# Swapping side chains on a nanobody against a Secundilactobacillus extracellular protein

The nanobody covers a set of strands and their flanking loops on an extracellular protein from Secundilactobacillus. Aromatic, aliphatic and small polar side chains share the strands, while most of the charges sit in the loops. Every complex here is a computed model, and every outcome is calculated from it rather than measured.

Target sequence: MNKCVTGLLATSALLGTLTLMPTHVSAATWHNGTPVTLRGKYKGRPLGKERNYSRIYIRQDSAPFYNFWSPMYHGKRSLTGSAMLGIAMDASYKKIGTHTYEINGMDKMDDVNQTMRVYKRGSKIKYTWTHSFKHRAWEYKY

Starting nanobody: DVQLVESGGGLVQPGGSLRLSCAASESVFSDEDMAWYRQGPGEQRELVAVIRPTGATKYADSVKGRFTISRDNAKNMVYLLMSNLRPEDTAVYYCNRPFDGPWGQGTQVTVSS

Backbone model:
């Protein structure tokens, strides 16, 4: 299983003893799947007249993400539109900080491998493709 | 707040080409996915193309091989190059920041002989 660990020379992918590494050298090791603590369904707050919002579903081995919108029609919330923007399939992850993870996966429909960085605070997360969370919206577990 | 302005639409014959532009008002554009959607007469809005900040792209099956999404983060611009246009591509085209961003007002593309 050599999917996304090529650039990570984690000579000890699973650290056997806590005494082998100094405390500041936590050799980040890619693990199969997604972090259990992140798993769940998340959605952003709807914004604007068309109630634009996101959803991301962090599952055991994948993380699909979507854009949703739900316009008003005659005072009633009409049919919700949606589009899948991508998916991390066959996911692997590493923890890169106290509240920060990277999830790597393949979008096999578009043949694209991507790494998502995720920051967790309680029951909400932010995610980004660029290593920066500046201007990223919160996604709320539901 | 980001504002999005679409331009470049117009009347074109079948087989023709157009390039749509989407100008964003702020530099936060470089951290965001951007997308083009379209809405034909009497139809629901549908995804046409997505481009991630990394440059990765995704297309609707109906436009693969004919349309190209691109971005210029330094200029806060997103483009949709449309080639080999067909009458069924007739629609209002919208630029969007998918997650929490605004919709632009759209630009009309009409493909007619």
């Amino acid at each position: 299983m050599n999917k996304c660990v090529t650039g990570l020379l984690a000579t000890s992918a699973l650290l056997g003893t806590l005494t082998l590494m100094p405390t500041h050298v936590s050799a980040a090791t890619w693990h199969n799947g997604t972090p259990v603590t992140l798993r769940g369904k998340y959605k952003g707050r709807p914004l604007g007249k068309e109630r634009n919002y996101s959803r991301i579903y962090i599952r055991q081995d994948s993380a699909p993400f979507y854009n949703f919108w739900s316009p008003m029609y005659h005072g009633k919330r009409s049919l919700t539109g949606s589009a899948m923007l991508g998916i991390a399939m066959d996911a692997s992850y590493k923890k890169i900080g106290t509240h920060t993870y990277e999830i790597n996966g393949m979008d096999k429909m578009d043949d694209v491998n991507q790494t998502m960085r995720v920051y967790k605070r309680g029951s909400k997360i932010k995610y980004t493709w660029t290593h920066s969370f500046k201007h990223r919206a919160w996604e709320y577990k539901y | 707040d980001v504002q999005l302005v679409e331009s470049g639409g117009g009347l074109v014959q079948p087989g023709g080409s157009l390039r749509l532009s989407c100008a964003a008002s702020e530099s936060v554009f470089s951290d965001e996915d951007m997308a083009w959607y379209r809405q034909g007469p009497g139809e629901q809005r549908e995804l046409v193309a997505v481009i991630r900040p990394t440059g990765a792209t995704k297309y609707a099956d109906s436009v693969k091989g004919r349309f190209t999404i691109s971005r210029d983060n330094a200029k806060n611009m997103v483009y949709l190059l449309m080639s080999n246009l067909r009458p069924e591509d007739t629609a209002v085209y919208y630029c969007n920041r998918p997650f929490d961003g605004p919709w632009g007002q759209g630009t009309q593309v009409t493909v007619s002989s």

Numbering is sequential along each chain, with no antibody scheme applied. Each candidate is built on and compared with the reference, the best design so far, which is initially the starting nanobody.

## A56P, K58A and P98V

With A56P, K58A and P98V, the modelled interaction gets weaker. In the reference, CDR2's K58 forms a salt bridge with target D110, which alanine cannot do, and CDR3's P98 rests on target N67 and L85. The candidate's placement is uncertain, so its contacts offer no explanation.

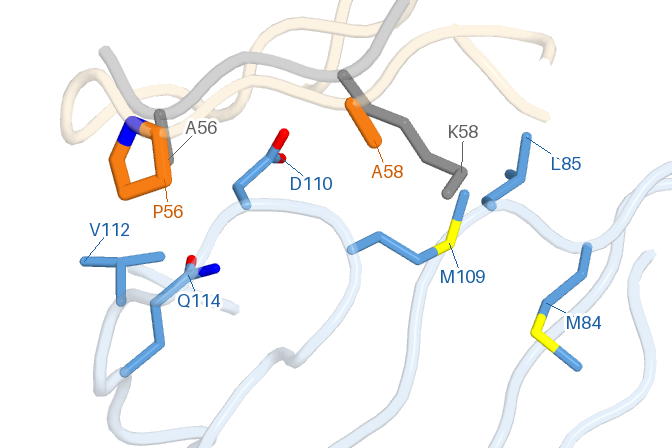
Binder swaps K58A and A56P near target L85, D110 and V112, with old side chains gray, new ones orange and target residues blue. Each close-up shows one of several predicted models, with close polar atoms joined by dashes; a bond that most other predictions lack is treated as absent in the text.

## D33E, R52P and P98R

D33E, R52P and P98R bring a large predicted loss. CDR2's R52 ordinarily lies against target F65 and W129 and hydrogen-bonds to the target's L85 backbone. Proline lacks that reach, but without a reliable model of this complex, no single swap can be blamed.

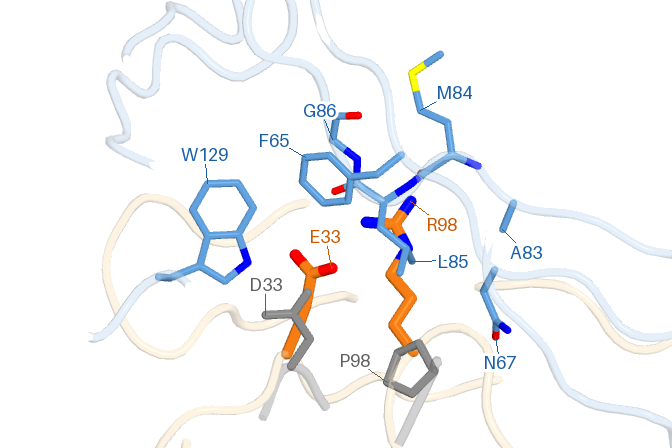
P98R and D33E near target F65, N67 and L85, with the candidate laid onto the reference pose.

## P53G, N96V and G101P

The candidate carrying P53G, N96V and G101P underperforms in silico. Reference P53 meets target W129 and T130, and the G101 backbone bonds to target N52. Glycine and proline swaps could reshape both binder loops, though the new arrangement is too uncertain to tell.

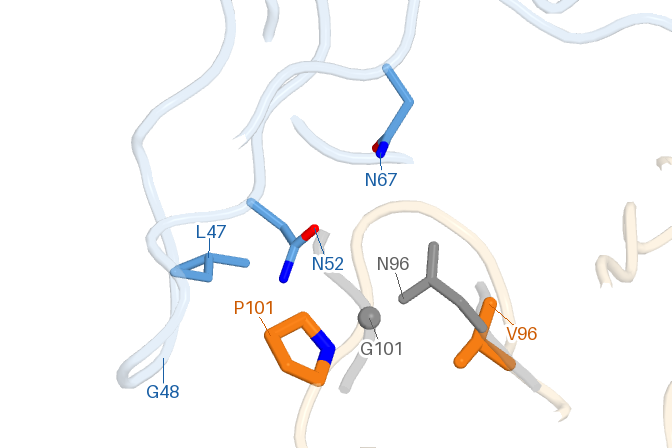
G101P and N96V beside target L47, N52 and N67.

## P53A, K58R and P98I

Combining P53A, K58R and P98I gives a predicted loss. Arginine preserves the charge that pairs with target D110, but the binder gives up prolines that touch the target and constrain their loops. Again, the new contacts cannot be assigned with confidence.

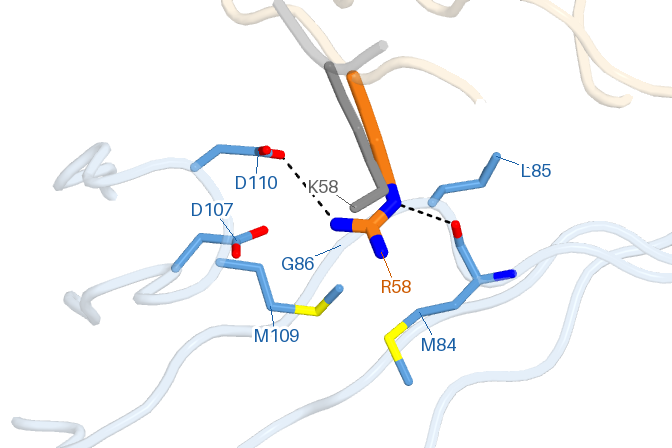
K58R near target L85, D107 and D110.

## D100Y

D100Y, in CDR3, makes the modelled interaction much stronger. Aspartate only leans on target L47; tyrosine keeps that contact, reaches target A137 and hydrogen-bonds to its backbone. An aromatic ring probably suits these nonpolar neighbours better than a carboxylate does.

Elsewhere, binder Y37 gains contact with target A83, and binder N96 bonds to target N67. The salt bridges from binder E32 and R45 disappear, suggesting that they are dispensable. This candidate becomes the reference.

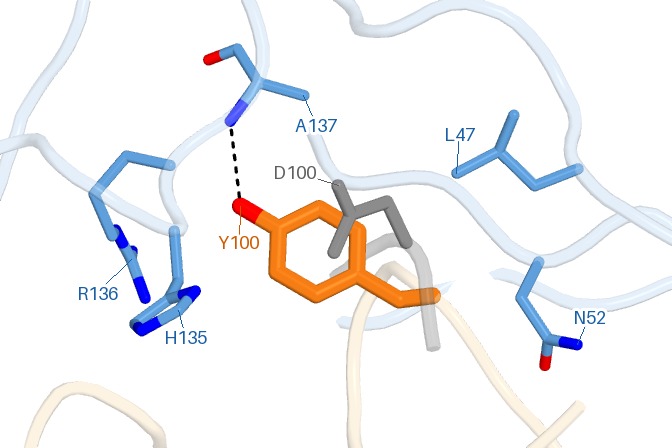
D100Y among target L47, R136 and A137.

## D31I

On its own, D31I in CDR1 causes a large predicted loss. Isoleucine retains aspartate's contact with target H135 and its backbone bond to target R136, so local contacts do not explain the result. Farther away, binder F99 loses its backbone pairing with target Y53 and binder Y37 leaves target A83, hinting at a shift in seating.

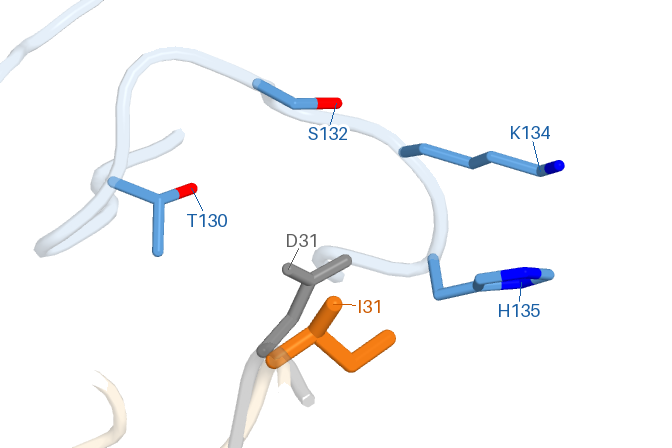
D31I beside target T130, K134 and H135.

## S30Y and V50E

The S30Y and V50E candidate underperforms by a wide margin in silico. Position 30 stays peripheral. The new CDR2 glutamate contacts target M84 and L85 and bonds to the latter's backbone, where valine only grazed L85. Burying a charge beside these nonpolar residues may cost more than the added contacts return.

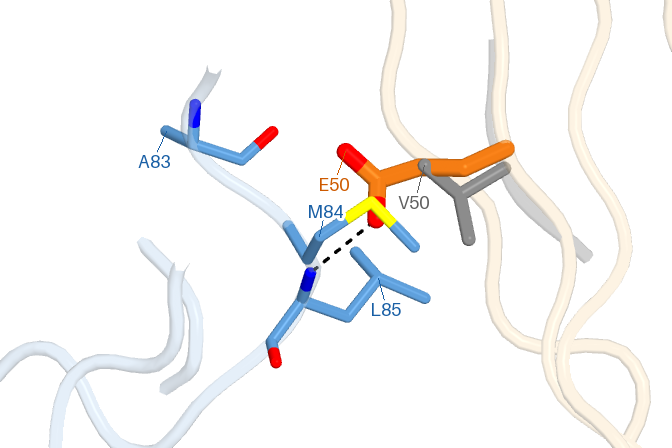
V50E against target A83, M84 and L85.

## S30Q, E32T and P98E

After S30Q, E32T and P98E, the modelled interaction is much weaker. Both CDR1 positions remain marginal. Glutamate 98 forms a salt bridge with target R136 and a backbone bond to target N67, but loses proline's packing against N67 and L85. That close fit may matter more than an added charge pair.

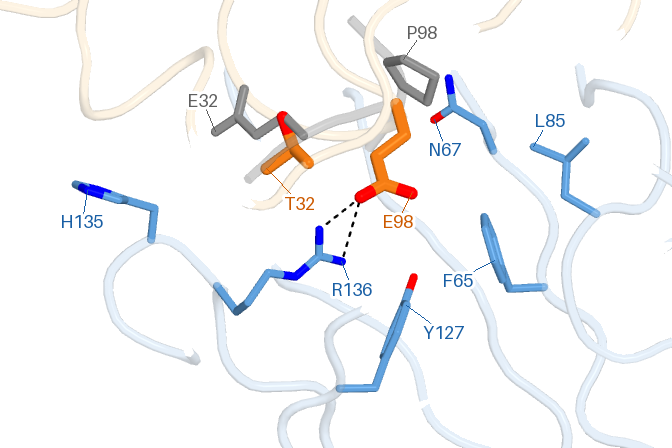
P98E and E32T with target N67, L85 and R136.

## P53Q, K58Y and F99N

Together, P53Q, K58Y and F99N produce a large predicted loss. Reference F99 nestles among target Y53, S54, Y66, N67 and L85, secured by backbone hydrogen bonds; asparagine keeps only S54. Losing the ring is a plausible cause, although binder position 58 also trades target L85 and D110 for M109, and position 53 releases target T130.

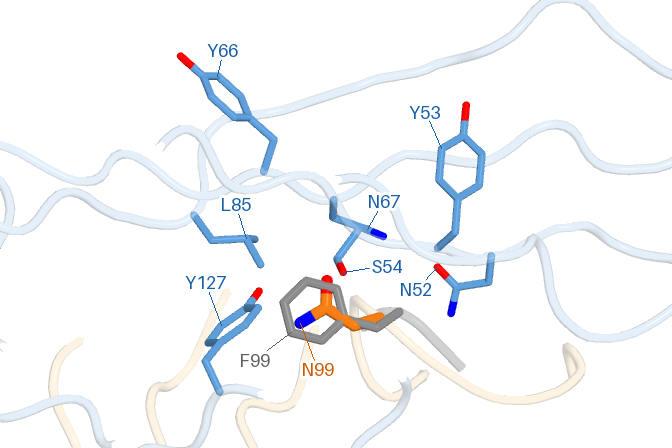
F99N among target Y53, S54, N67 and L85.

## F99L and Y100R

F99L with Y100R leaves the modelled interaction far weaker. Leucine holds target S54 and L85 but loses the rest of phenylalanine's contacts. Arginine still touches target L47, but leaves A137 and bonds to the target's H135 backbone instead. Neither appears to reproduce the fit of a broad, flat ring.

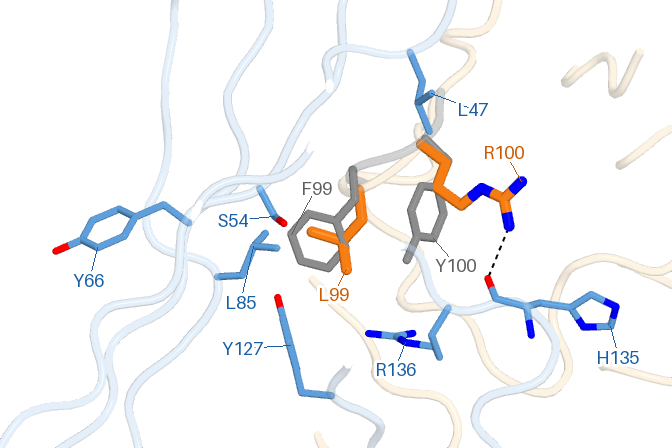
F99L and Y100R near target L47, S54, L85 and H135.

## R52F, T54N and T57A

With R52F, T54N and T57A, the predicted interaction is essentially unchanged, and the reference stays. Phenylalanine covers target F65 and W129 without arginine's hydrogen bonds, suggesting that packing is the main job at binder position 52. Asparagine 54 gives up threonine's contact with target W129, while position 57 remains at the fringe.

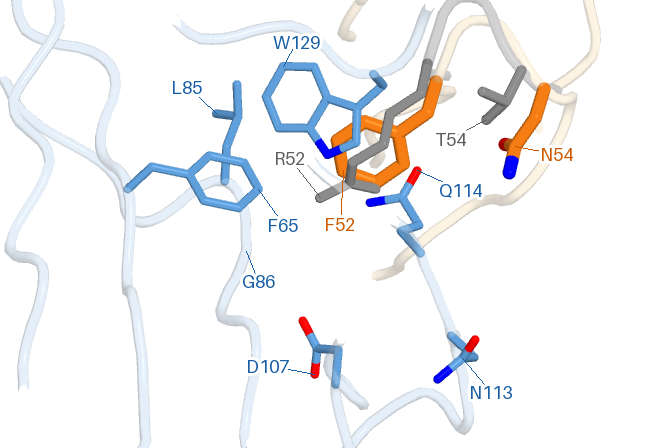
R52F and T54N beside target F65, Q114 and W129.

## S30H and E32N

The CDR1 pair S30H and E32N outperforms the reference in silico. Histidine, like serine, merely brushes target T130. Asparagine hydrogen-bonds to the backbone of target H135, where glutamate made little contact. That bond may explain the gain, though neither swap is tested alone. Both are carried forward with D100Y.

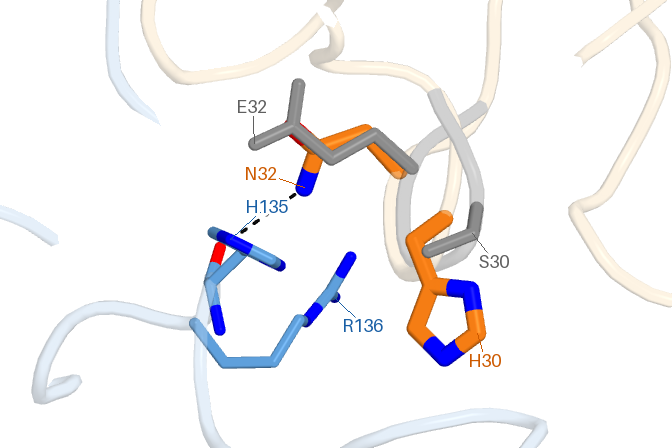
E32N and S30H near target H135 and R136.

## P53Y, K58T and G101F

P53Y, K58T and G101F weaken the modelled interaction sharply. Reference K58 now pairs with both target D107 and D110, which short, neutral threonine cannot match. The new rings may also be hard to accommodate, but the candidate has no dependable docking geometry to show this.

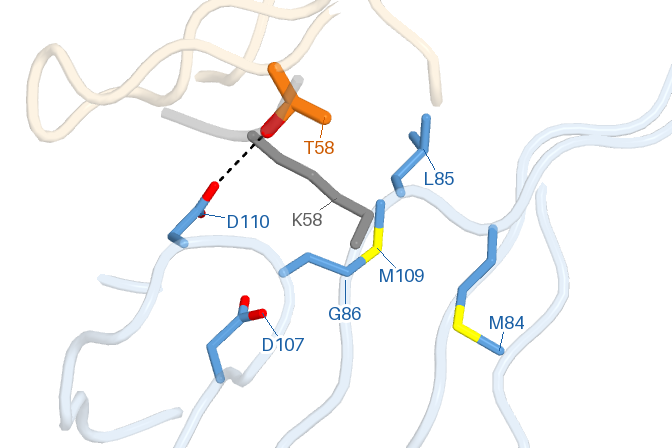
K58T facing target L85, D107 and D110.

## T57M, Y100W and G101Y

For T57M, Y100W and G101Y, the result is a large predicted loss. Methionine stays peripheral, and tyrosine 101 adds contact with target L47 and G48. Tryptophan retains target L47 but loses both the packing and the hydrogen bond at target A137, so aromatic character alone may not be enough at position 100.

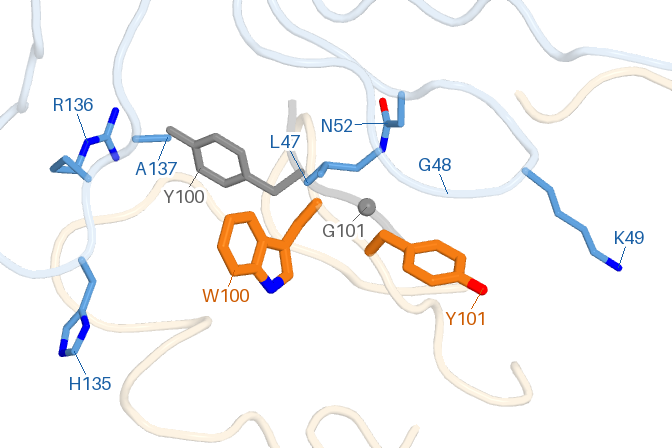
Y100W and G101Y with target L47, G48, N52 and A137.

## H30L, K58R and G101K

The candidate with H30L, K58R and G101K underperforms in silico. Leucine reaches target H135, arginine keeps the salt bridges to target D107 and D110, and lysine 101 hardly engages. The cost may lie elsewhere in CDR3, where N96 loses its bond to target N67 and F99 its backbone pairing with target Y53.

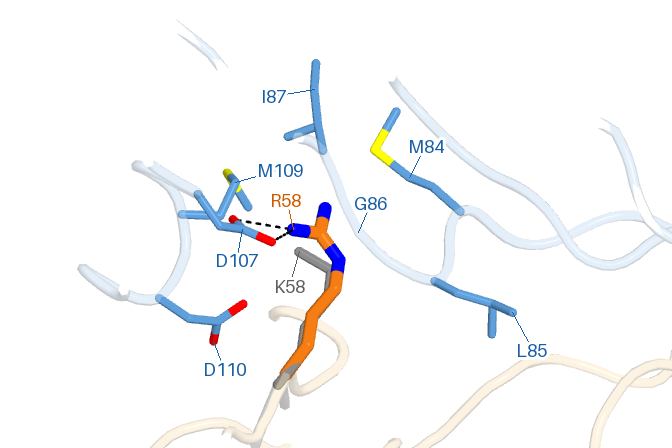
K58R alongside target M84, L85, D107 and D110.

## D33I, R52M and A56S

D33I, R52M and A56S yield a predicted gain. Isoleucine settles against target L85 and W129, which aspartate scarcely reached. Methionine preserves the packing against target F65 and W129, and serine bonds to target Q114 in arginine's place. Binder K58 now bonds to the target's L85 backbone, while binder N32 loses its bond to target H135.

Replacing charges over this hydrophobic patch plausibly helps, though the credit cannot be divided. All three swaps enter the reference.

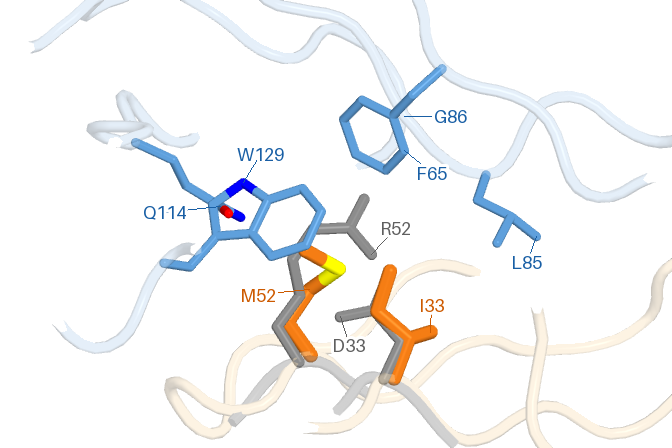
R52M and D33I against target F65, L85 and W129.

## K58R, F99V and Y100S

With K58R, F99V and Y100S, the modelled interaction gets much weaker. Arginine maintains most of lysine's contacts. Valine and serine, however, make only glancing contact where the rings engaged target L85, Y127, W129, L47 and A137, so the shrunken CDR3 side chains are the likelier cause.

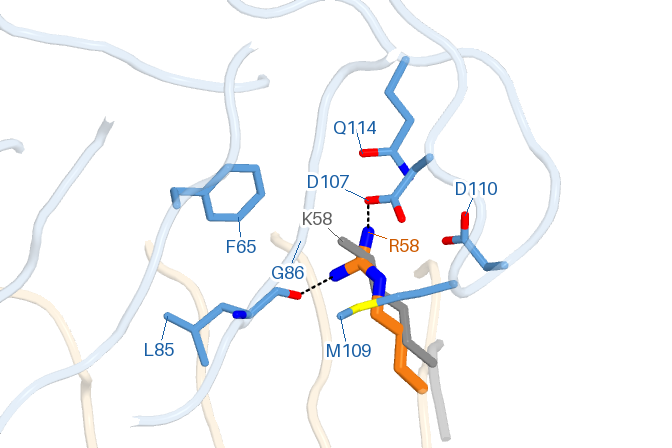
K58R near target L85, D107, M109 and D110.

## D31N, P53S and G101F

D31N, P53S and G101F lead to a predicted loss. Asparagine exchanges aspartate's H135 contact for hydrogen bonds to target T128, T130, S132 and K134. Position 53 stays marginal, and the F101 backbone bonds to target N52. Meanwhile, binder I33, Y37 and K58 lose packing against target L85, A83 and D107 respectively, which may outweigh the new bonds.

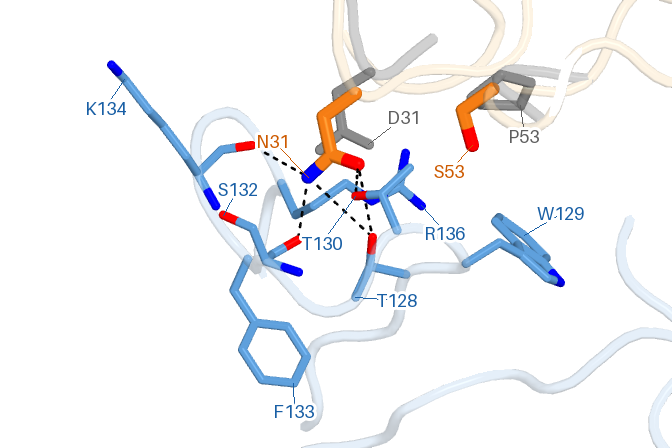
D31N and P53S beside target T128, T130, S132 and K134.

## The design with S30H, E32N, D33I, R52M, A56S and D100Y

The best design overall carries these six swaps and far outperforms the starting nanobody in silico, with a confidently modelled interface.

Final nanobody: DVQLVESGGGLVQPGGSLRLSCAASESVFHDNIMAWYRQGPGEQRELVAVIMPTGSTKYADSVKGRFTISRDNAKNMVYLLMSNLRPEDTAVYYCNRPFYGPWGQGTQVTVSS

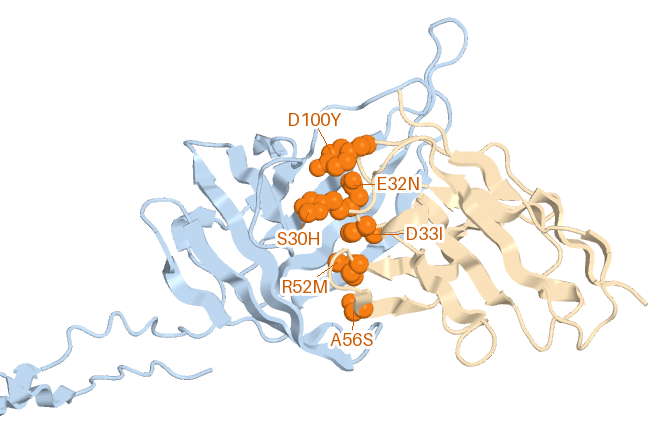
The whole final complex, with the target pale blue, the binder pale orange and side chains that differ from the start as orange spheres.

## What this target wants from a binder

The predictions favor an aromatic pair in CDR3. F99 lies across the target's strands and pairs its backbone with target Y53, while Y100 spans target L47 and A137. D100Y is the only gain traced to a single swap. Beside the pair, P98 fits against target N67 and L85, and framework Y37 and W103 cover target W69.

Over target F65, L85 and W129, the models favor hydrophobic side chains such as binder I33 and M52, with a small polar S56 reaching target Q114. Binder K58 supplies a positive charge near target D107 and D110. Arginine can make similar contacts, but appears only alongside other swaps in candidates that underperform. In CDR1, H30 and N32 are favored as a pair, though the final contacts do not show why.

The predictions argue against replacing the CDR3 rings or putting isoleucine at position 31. Less directly, because the swaps come in groups, they disfavor glutamate at binder position 50 and the replacement of P53, P98 or G101. Extra hydrogen bonds and salt bridges do not appear to compensate for a disturbed fit across the strands.